Target, a STAS/SEC14 domain-containing protein from Myxococcota: MSECIFKWVKKDDLMVGVNTAGPIDDKTWAAFMEDFTAGDFSYYIGGTLGILEVSPVQRRQAAVALREHSMGLVVITDDVLVRGVVTAVSWLGAKVRSFAWKDFDRAMDHINIVDRKQEVTEILDRLRAECLAELEAQREERRRSLHG

Starting antibody Fv (heavy chain H: and light chain L:, each numbered sequentially; target residues take no prefix): VH: EVQLQESGPSLVKPSQTLSLTCSVTGDSITSDAWSWIRKFPGNKLEYMGYIDGGGNTDYHPSLKSRISITRDTSKNQYYLQLNSVTTEDTATYYCARFFTEYWGQGTSVTVSS VL: DIVLTQSPATLSVTPGDSVSLSCRASQSVLRLLHWYQQKSHESPRLLIKYAKKLDSGIPSRFSGSGSGTDFTLSINSVETEDFGMYFCQQDYGLPLTFGGGTKLEIK

Predicted complex (target, then binder):
Amino acid sequence: MSECIFKWVKKDDLMVGVNTAGPIDDKTWAAFMEDFTAGDFSYYIGGTLGILEVSPVQRRQAAVALREHSMGLVVITDDVLVRGVVTAVSWLGAKVRSFAWKDFDRAMDHINIVDRKQEVTEILDRLRAECLAELEAQREERRRSLHG
Amino acid sequence: EVQLQESGPSLVKPSQTLSLTCSVTGDSITSDAWSWIRKFPGNKLEYMGYIDGGGNTDYHPSLKSRISITRDTSKNQYYLQLNSVTTEDTATYYCARFFTEYWGQGTSVTVSS
Amino acid sequence: DIVLTQSPATLSVTPGDSVSLSCRASQSVLRLLHWYQQKSHESPRLLIKYAKKLDSGIPSRFSGSGSGTDFTLSINSVETEDFGMYFCQQDYGLPLTFGGGTKLEIK
């Protein structure tokens, strides 16, 4: 099972992340949690390109980190399993919602940053491209292993 | 503002079940997680467990065989049951919101013959 | 279990002094470390969340620092209402655990 590719960036008061399918390795998770709990941004936008496999421990730690009421938090995903994870996190008091990719405008409206939609889109597109490039590199390495 | 209030007996005999109620006002118990914490003589705090907004529970491993946390959403209350108590369960019991800026006043429970 | 070791156990000071209280975790808890104050006959009160962030309404003389395993609560110019017990608590790992506490008392 390939671990997910999870990339994020902080810019001004935004923290934006994109992930591919798979479980999150402990090193990547620790790095994400360190940045996320630093408290130096006002908005988190996460976009999923596949099923993010989040352990029960990781879900609880995410809920602890997301509980700050003053932060605008959304997850953009077409995956029903990811939406279920977001719901479970919200049961621990975290103020996070999920939206489908087709509902991106509503997600920006929900956290009151519609005027910054283009800025967020540009960041998401860059991170998506980085994730897809790394995913393609992993597929190439796996294909070589099967034929070598 | 969120307020929590514990209620229940102050004295329980060994081998019996300790039952406590936490009444919550100012927030719905379905919108957050809610915990039980106890403070032993000597100022040691122990996190006993919680019930989340969906009704799922997590318990301290040392208590797992004898603890139960339940709720009644229509009364906006949640409950602690601790079975087979001994004198070592003597403590002040607190209810608290899980990540907690809101604690109840605490209720002193003595386990004695 | 993640053990949180607080030191010193007791700290005797005069109002106006500045103090630091230590909390050491047996393994990394990242920044998921919180500080509480408990005065006599009162419930615990959250002071600092996520190692460094003051809770709403907490005076600015309180501050927190650290990440990983070593954490410090600092009080700049202790006031008479600050005397009491101070606990650290982690919610990185299960079970959730508290430190043994530091008693801040008048000299």

All structures and outcomes here come from computed predictions, not measurements of affinity.

## Candidate 1

H:D32S + H:D52Y is predicted to bind much more weakly than the starting design. Serine cannot replace the salt bridge from H:Asp32 in CDR-H1 to Arg67, and tyrosine may crowd the spot where H:Asp52 in CDR-H2 meets Trp91 and Leu92. No reliable pose emerges, so both explanations are inferences.

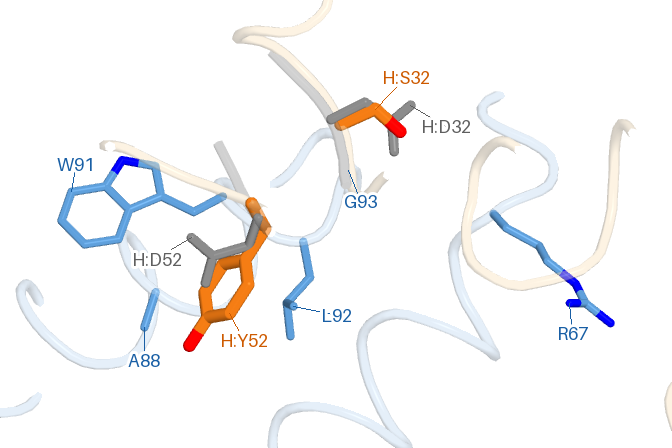
H:D32S + H:D52Y near Arg67, Trp91 and Leu92, with old side chains gray, new ones orange and target residues blue. Dashes in these pictures mark polar contacts in a single prediction; the discussion ignores those that don't recur across predictions.

## Candidate 2

H:G54V + H:F99Y is predicted to bind far more weakly, with no dependable pose. H:Gly54 only grazes Trp91, while H:Phe99 in CDR-H3 rests against Val64 and Leu92. Valine may restrict CDR-H2, or tyrosine's hydroxyl may suit that nonpolar patch poorly.

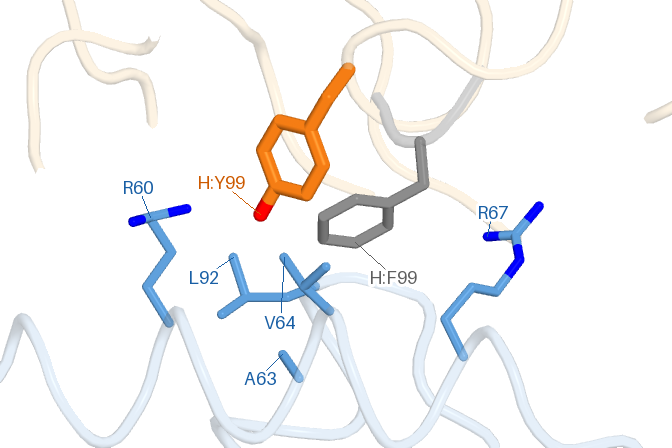
H:F99Y beside Val64 and Leu92.

## Candidate 3

With H:A33V + H:G54I, predicted binding is much weaker. H:Ala33 lies against Leu92, and both swaps put branched side chains near the helix carrying Trp91 and Leu92. Crowding is plausible, but the new placement is too uncertain to show it.

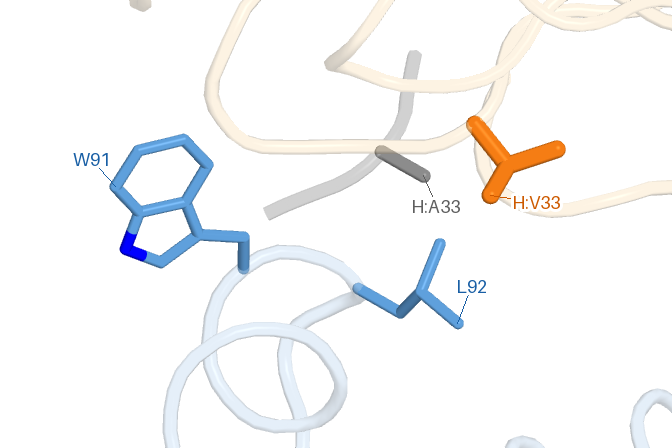
H:A33V near Trp91 and Leu92.

## Candidate 4

H:G53E + H:G54R + L:L96A is predicted to bind far more weakly and yields no trustworthy pose. H:Gly53 makes a backbone-to-backbone hydrogen bond with Trp91, a close approach that long, charged replacements for the glycines could disrupt. L:Leu96 in CDR-L3 merely brushes Arg60.

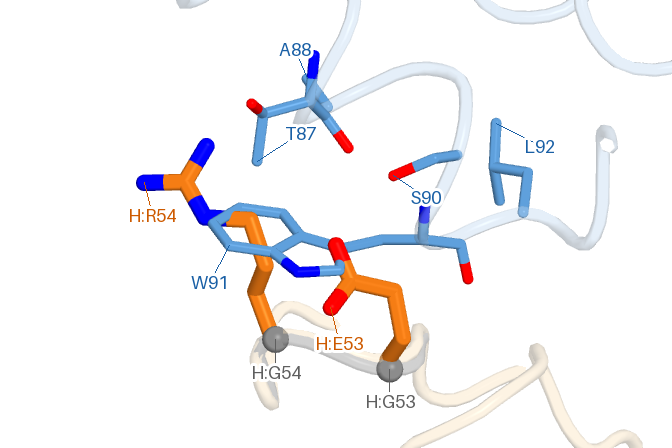
H:G53E + H:G54R laid onto the earlier design's pose, near Ser90, Trp91 and Leu92.

## Candidate 5

Much weaker binding is predicted for H:D52F + H:F98G. A large ring again replaces H:Asp52 beside Trp91, while glycine removes the H:Phe98 ring from Val64. Without a credible pose, added bulk and lost packing both remain possible causes.

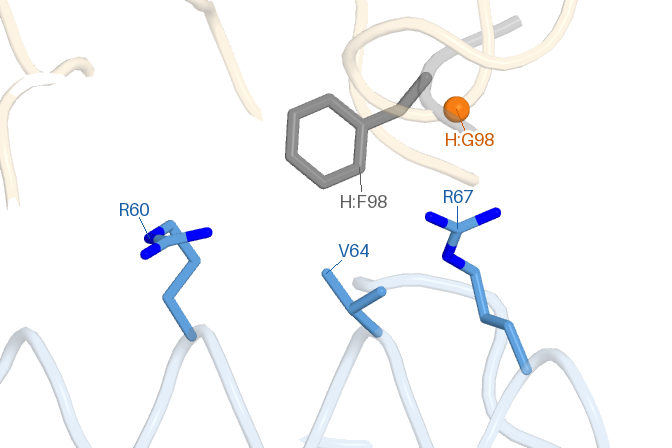
H:F98G near Arg60, Val64 and Arg67.

## Candidate 6

L:L30K + L:Y50V is predicted to bind much more weakly, and its placement is unresolved. Lysine brings charge to where L:Leu30 in CDR-L1 covers nonpolar Ala30 and Met33. In CDR-L2, L:Tyr50 touches Val64 and Ala65 and hydrogen-bonds to the Val64 backbone, which valine's side chain cannot do.

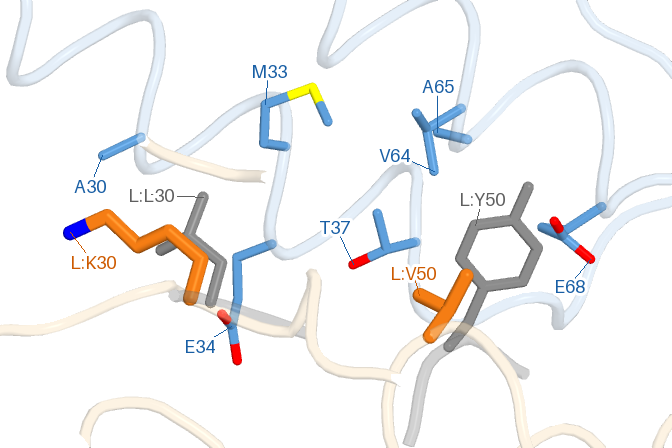
L:L30K + L:Y50V near Ala30, Met33, Val64 and Ala65.

## Candidate 7

For H:G53L + H:F98T, the prediction is far weaker binding, without a reliable pose. Leucine may obstruct the backbone approach of H:Gly53 to Trp91, and threonine offers Val64 less nonpolar surface than H:Phe98 does.

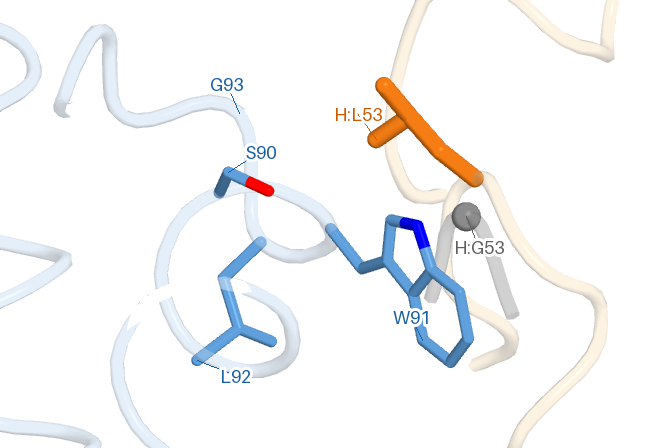
H:G53L beside Trp91 and Leu92.

## Candidate 8

L:D91N + L:Y92W is predicted to bind more tightly and becomes the running best. In CDR-L3, L:Trp92 keeps tyrosine's packing and backbone hydrogen bond with Gln61, and its larger ring also reaches Met33, a plausible source of the gain. L:Asn91 stays against Val64 but loses the backbone hydrogen bond to Arg60. Elsewhere, L:Arg31 gains a hydrogen bond to Thr37, while L:Leu30 leaves Ala30 and L:Leu32 leaves Gln61.

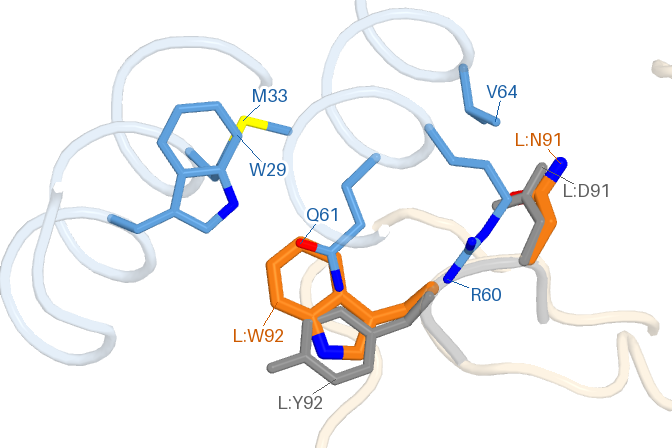
L:D91N + L:Y92W near Met33, Arg60, Gln61 and Val64.

## Candidate 9

H:G53P + L:L30I is predicted to bind more weakly than the running best. Proline, which has no amide hydrogen, touches Leu92 but loses the backbone bond to Trp91. H:Ala33 and H:Tyr50 also lose Leu92, and H:Asp52 loses Trp91. These losses probably outweigh the gains, which include L:Ile30 reaching Glu34 as well as Met33.

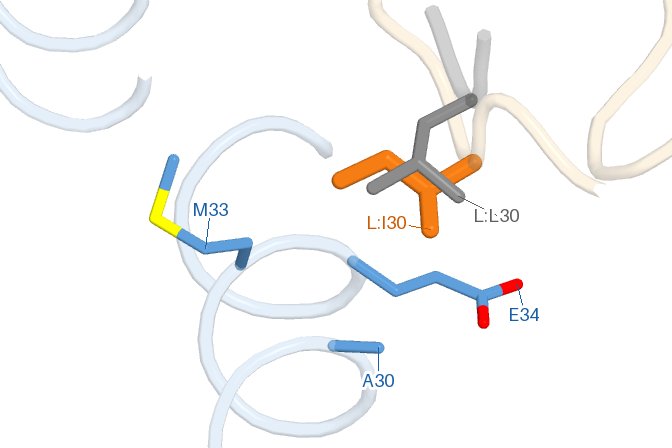
L:L30I beside Ala30, Met33 and Glu34.

## Candidate 10

Predicted binding weakens with H:D52T + H:G54N. H:Asn54 settles against Trp91, but H:Thr52 only skims the ring that aspartate lay against, and L:Arg31 loses its bond to Thr37. The new contact apparently does not compensate.

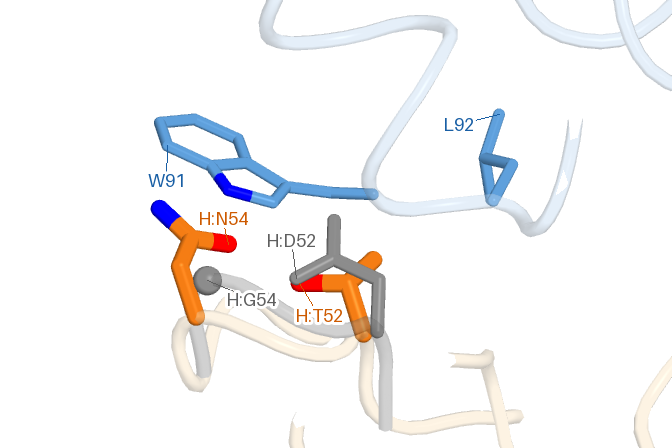
H:D52T + H:G54N beside Trp91 and Leu92.

## Candidate 11

H:F98L + L:Y50N is predicted to bind about as tightly as the running best, which stays in place. H:Leu98 gives up packing with Arg60 and Val64. L:Asn50 gives up packing with Val64 and Glu68, along with the hydrogen bond to the Val64 backbone. L:Leu30 and L:Leu32 regain Ala30 and Gln61, but the contacts do not fully explain the tie. Neither aromatic ring appears essential here.

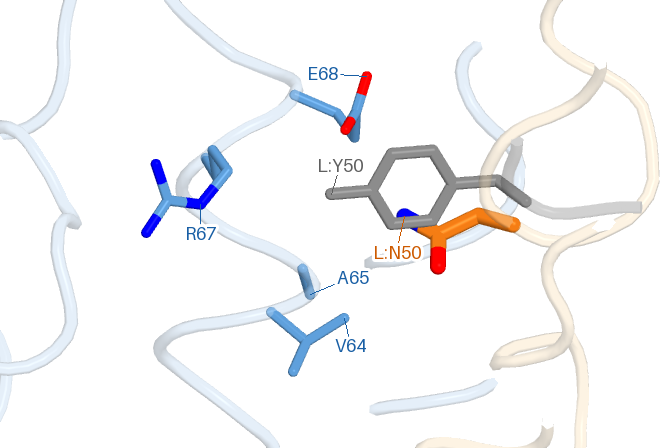
L:Y50N near Val64, Ala65 and Glu68.

## Candidate 12

H:F98G + L:L30I + L:W92Y is predicted to bind more weakly. Glycine leaves Arg60 and Val64, and L:Ile30 again adds Glu34. L:Tyr92 gains a backbone hydrogen bond to Arg60 but loses Met33. This fits a preference for tryptophan, although the other swaps may contribute.

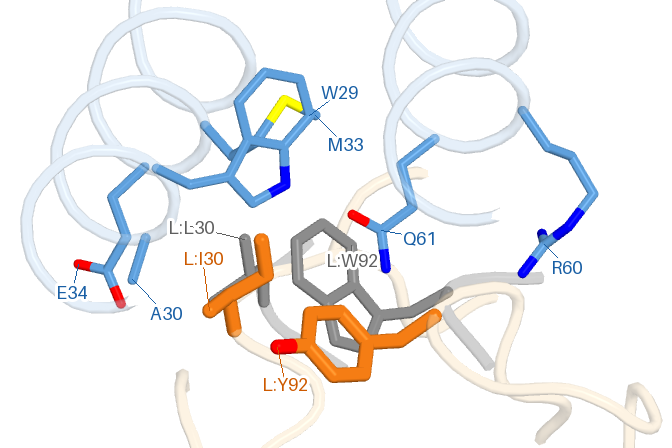
L:W92Y + L:L30I near Met33, Glu34, Arg60 and Gln61.

## Candidate 13

Tighter binding is predicted for L:L30V + L:N91S, which takes over as the running best. L:Val30 touches Met33 and Glu34, while L:Ser91 keeps Val64 and restores the backbone bond to Arg60. L:Lys52 and framework L:Ser67 gain hydrogen bonds to the Ala38 backbone and Glu34 respectively, though H:Glu101 loses a salt bridge to Arg67. Isoleucine reached Glu34 in less successful candidates, so that contact alone is unlikely to explain the gain.

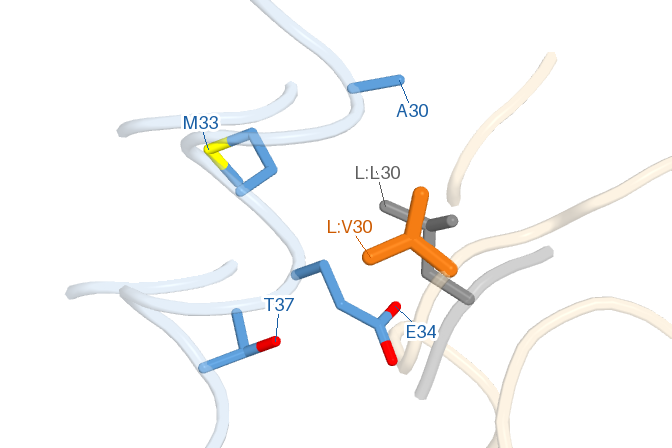
L:L30V beside Met33 and Glu34.

## Candidate 14

L:Y50R + L:S91N + L:G93E is predicted to bind more tightly and is carried forward. L:Asn91 retains the Val64 contact and the backbone bond to Arg60, and now hydrogen-bonds to Arg60 through its side chain too. That may offset L:Arg50 keeping Ala65 but losing Val64. L:Glu93, like the glycine before it, scarcely meets Arg60, so any benefit from its charge is speculative.

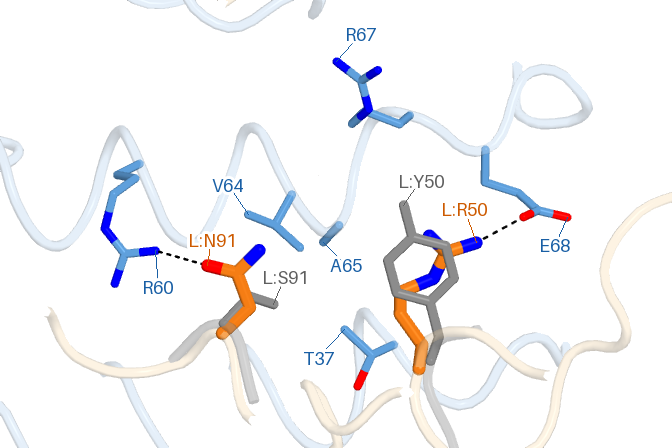
L:Y50R + L:S91N near Arg60, Val64 and Ala65.

## The best design

Candidate 14 is the best overall, with a confidently modelled interface, and is predicted to bind much more tightly than the start. It carries L:L30V + L:Y50R + L:D91N + L:Y92W + L:G93E, with the heavy chain unchanged.

Final sequences: VH: EVQLQESGPSLVKPSQTLSLTCSVTGDSITSDAWSWIRKFPGNKLEYMGYIDGGGNTDYHPSLKSRISITRDTSKNQYYLQLNSVTTEDTATYYCARFFTEYWGQGTSVTVSS VL: DIVLTQSPATLSVTPGDSVSLSCRASQSVVRLLHWYQQKSHESPRLLIKRAKKLDSGIPSRFSGSGSGTDFTLSINSVETEDFGMYFCQQNWELPLTFGGGTKLEIK

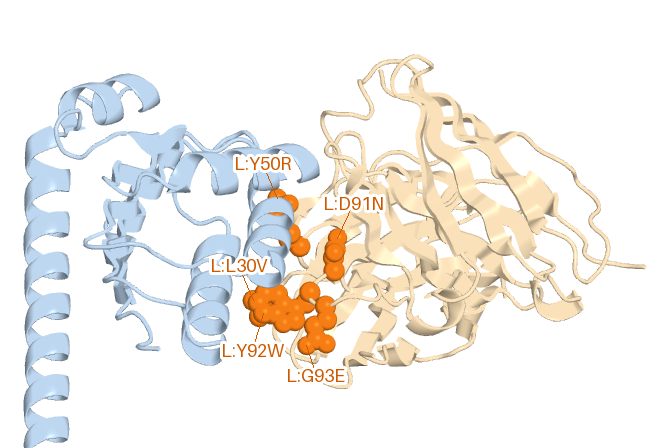
The final complex, with the target pale blue, the binder pale orange and side chains that differ from the start as orange spheres.

## What this target wants

The predictions favor a largely helical site, though no swap is tested alone. On the light chain, they favor a large aromatic, L:Trp92, spanning Trp29, Ala30, Met33 and Gln61, with compact, nonpolar L:Val30 against Ala30, Met33 and Glu34. A small, neutral polar residue at L:91 suits Arg60 and Val64, and positive L:Arg31 complements Glu34. L:50 can do without its ring.

On the heavy chain, they favor keeping acidic H:Asp32 and H:Glu101 against Arg67, and H:Phe99 against Val64. Around Trp91, they favor small residues: H:Ala33 and H:Gly53 for backbone hydrogen bonds, alongside H:Asp52 and H:Gly54.

The main thing to avoid is bulk near Trp91, since every candidate altering H:52, H:53 or H:54 is predicted to bind more weakly. Lysine at L:30 and glycine or threonine at H:98 also appear only in candidates with weaker predicted binding.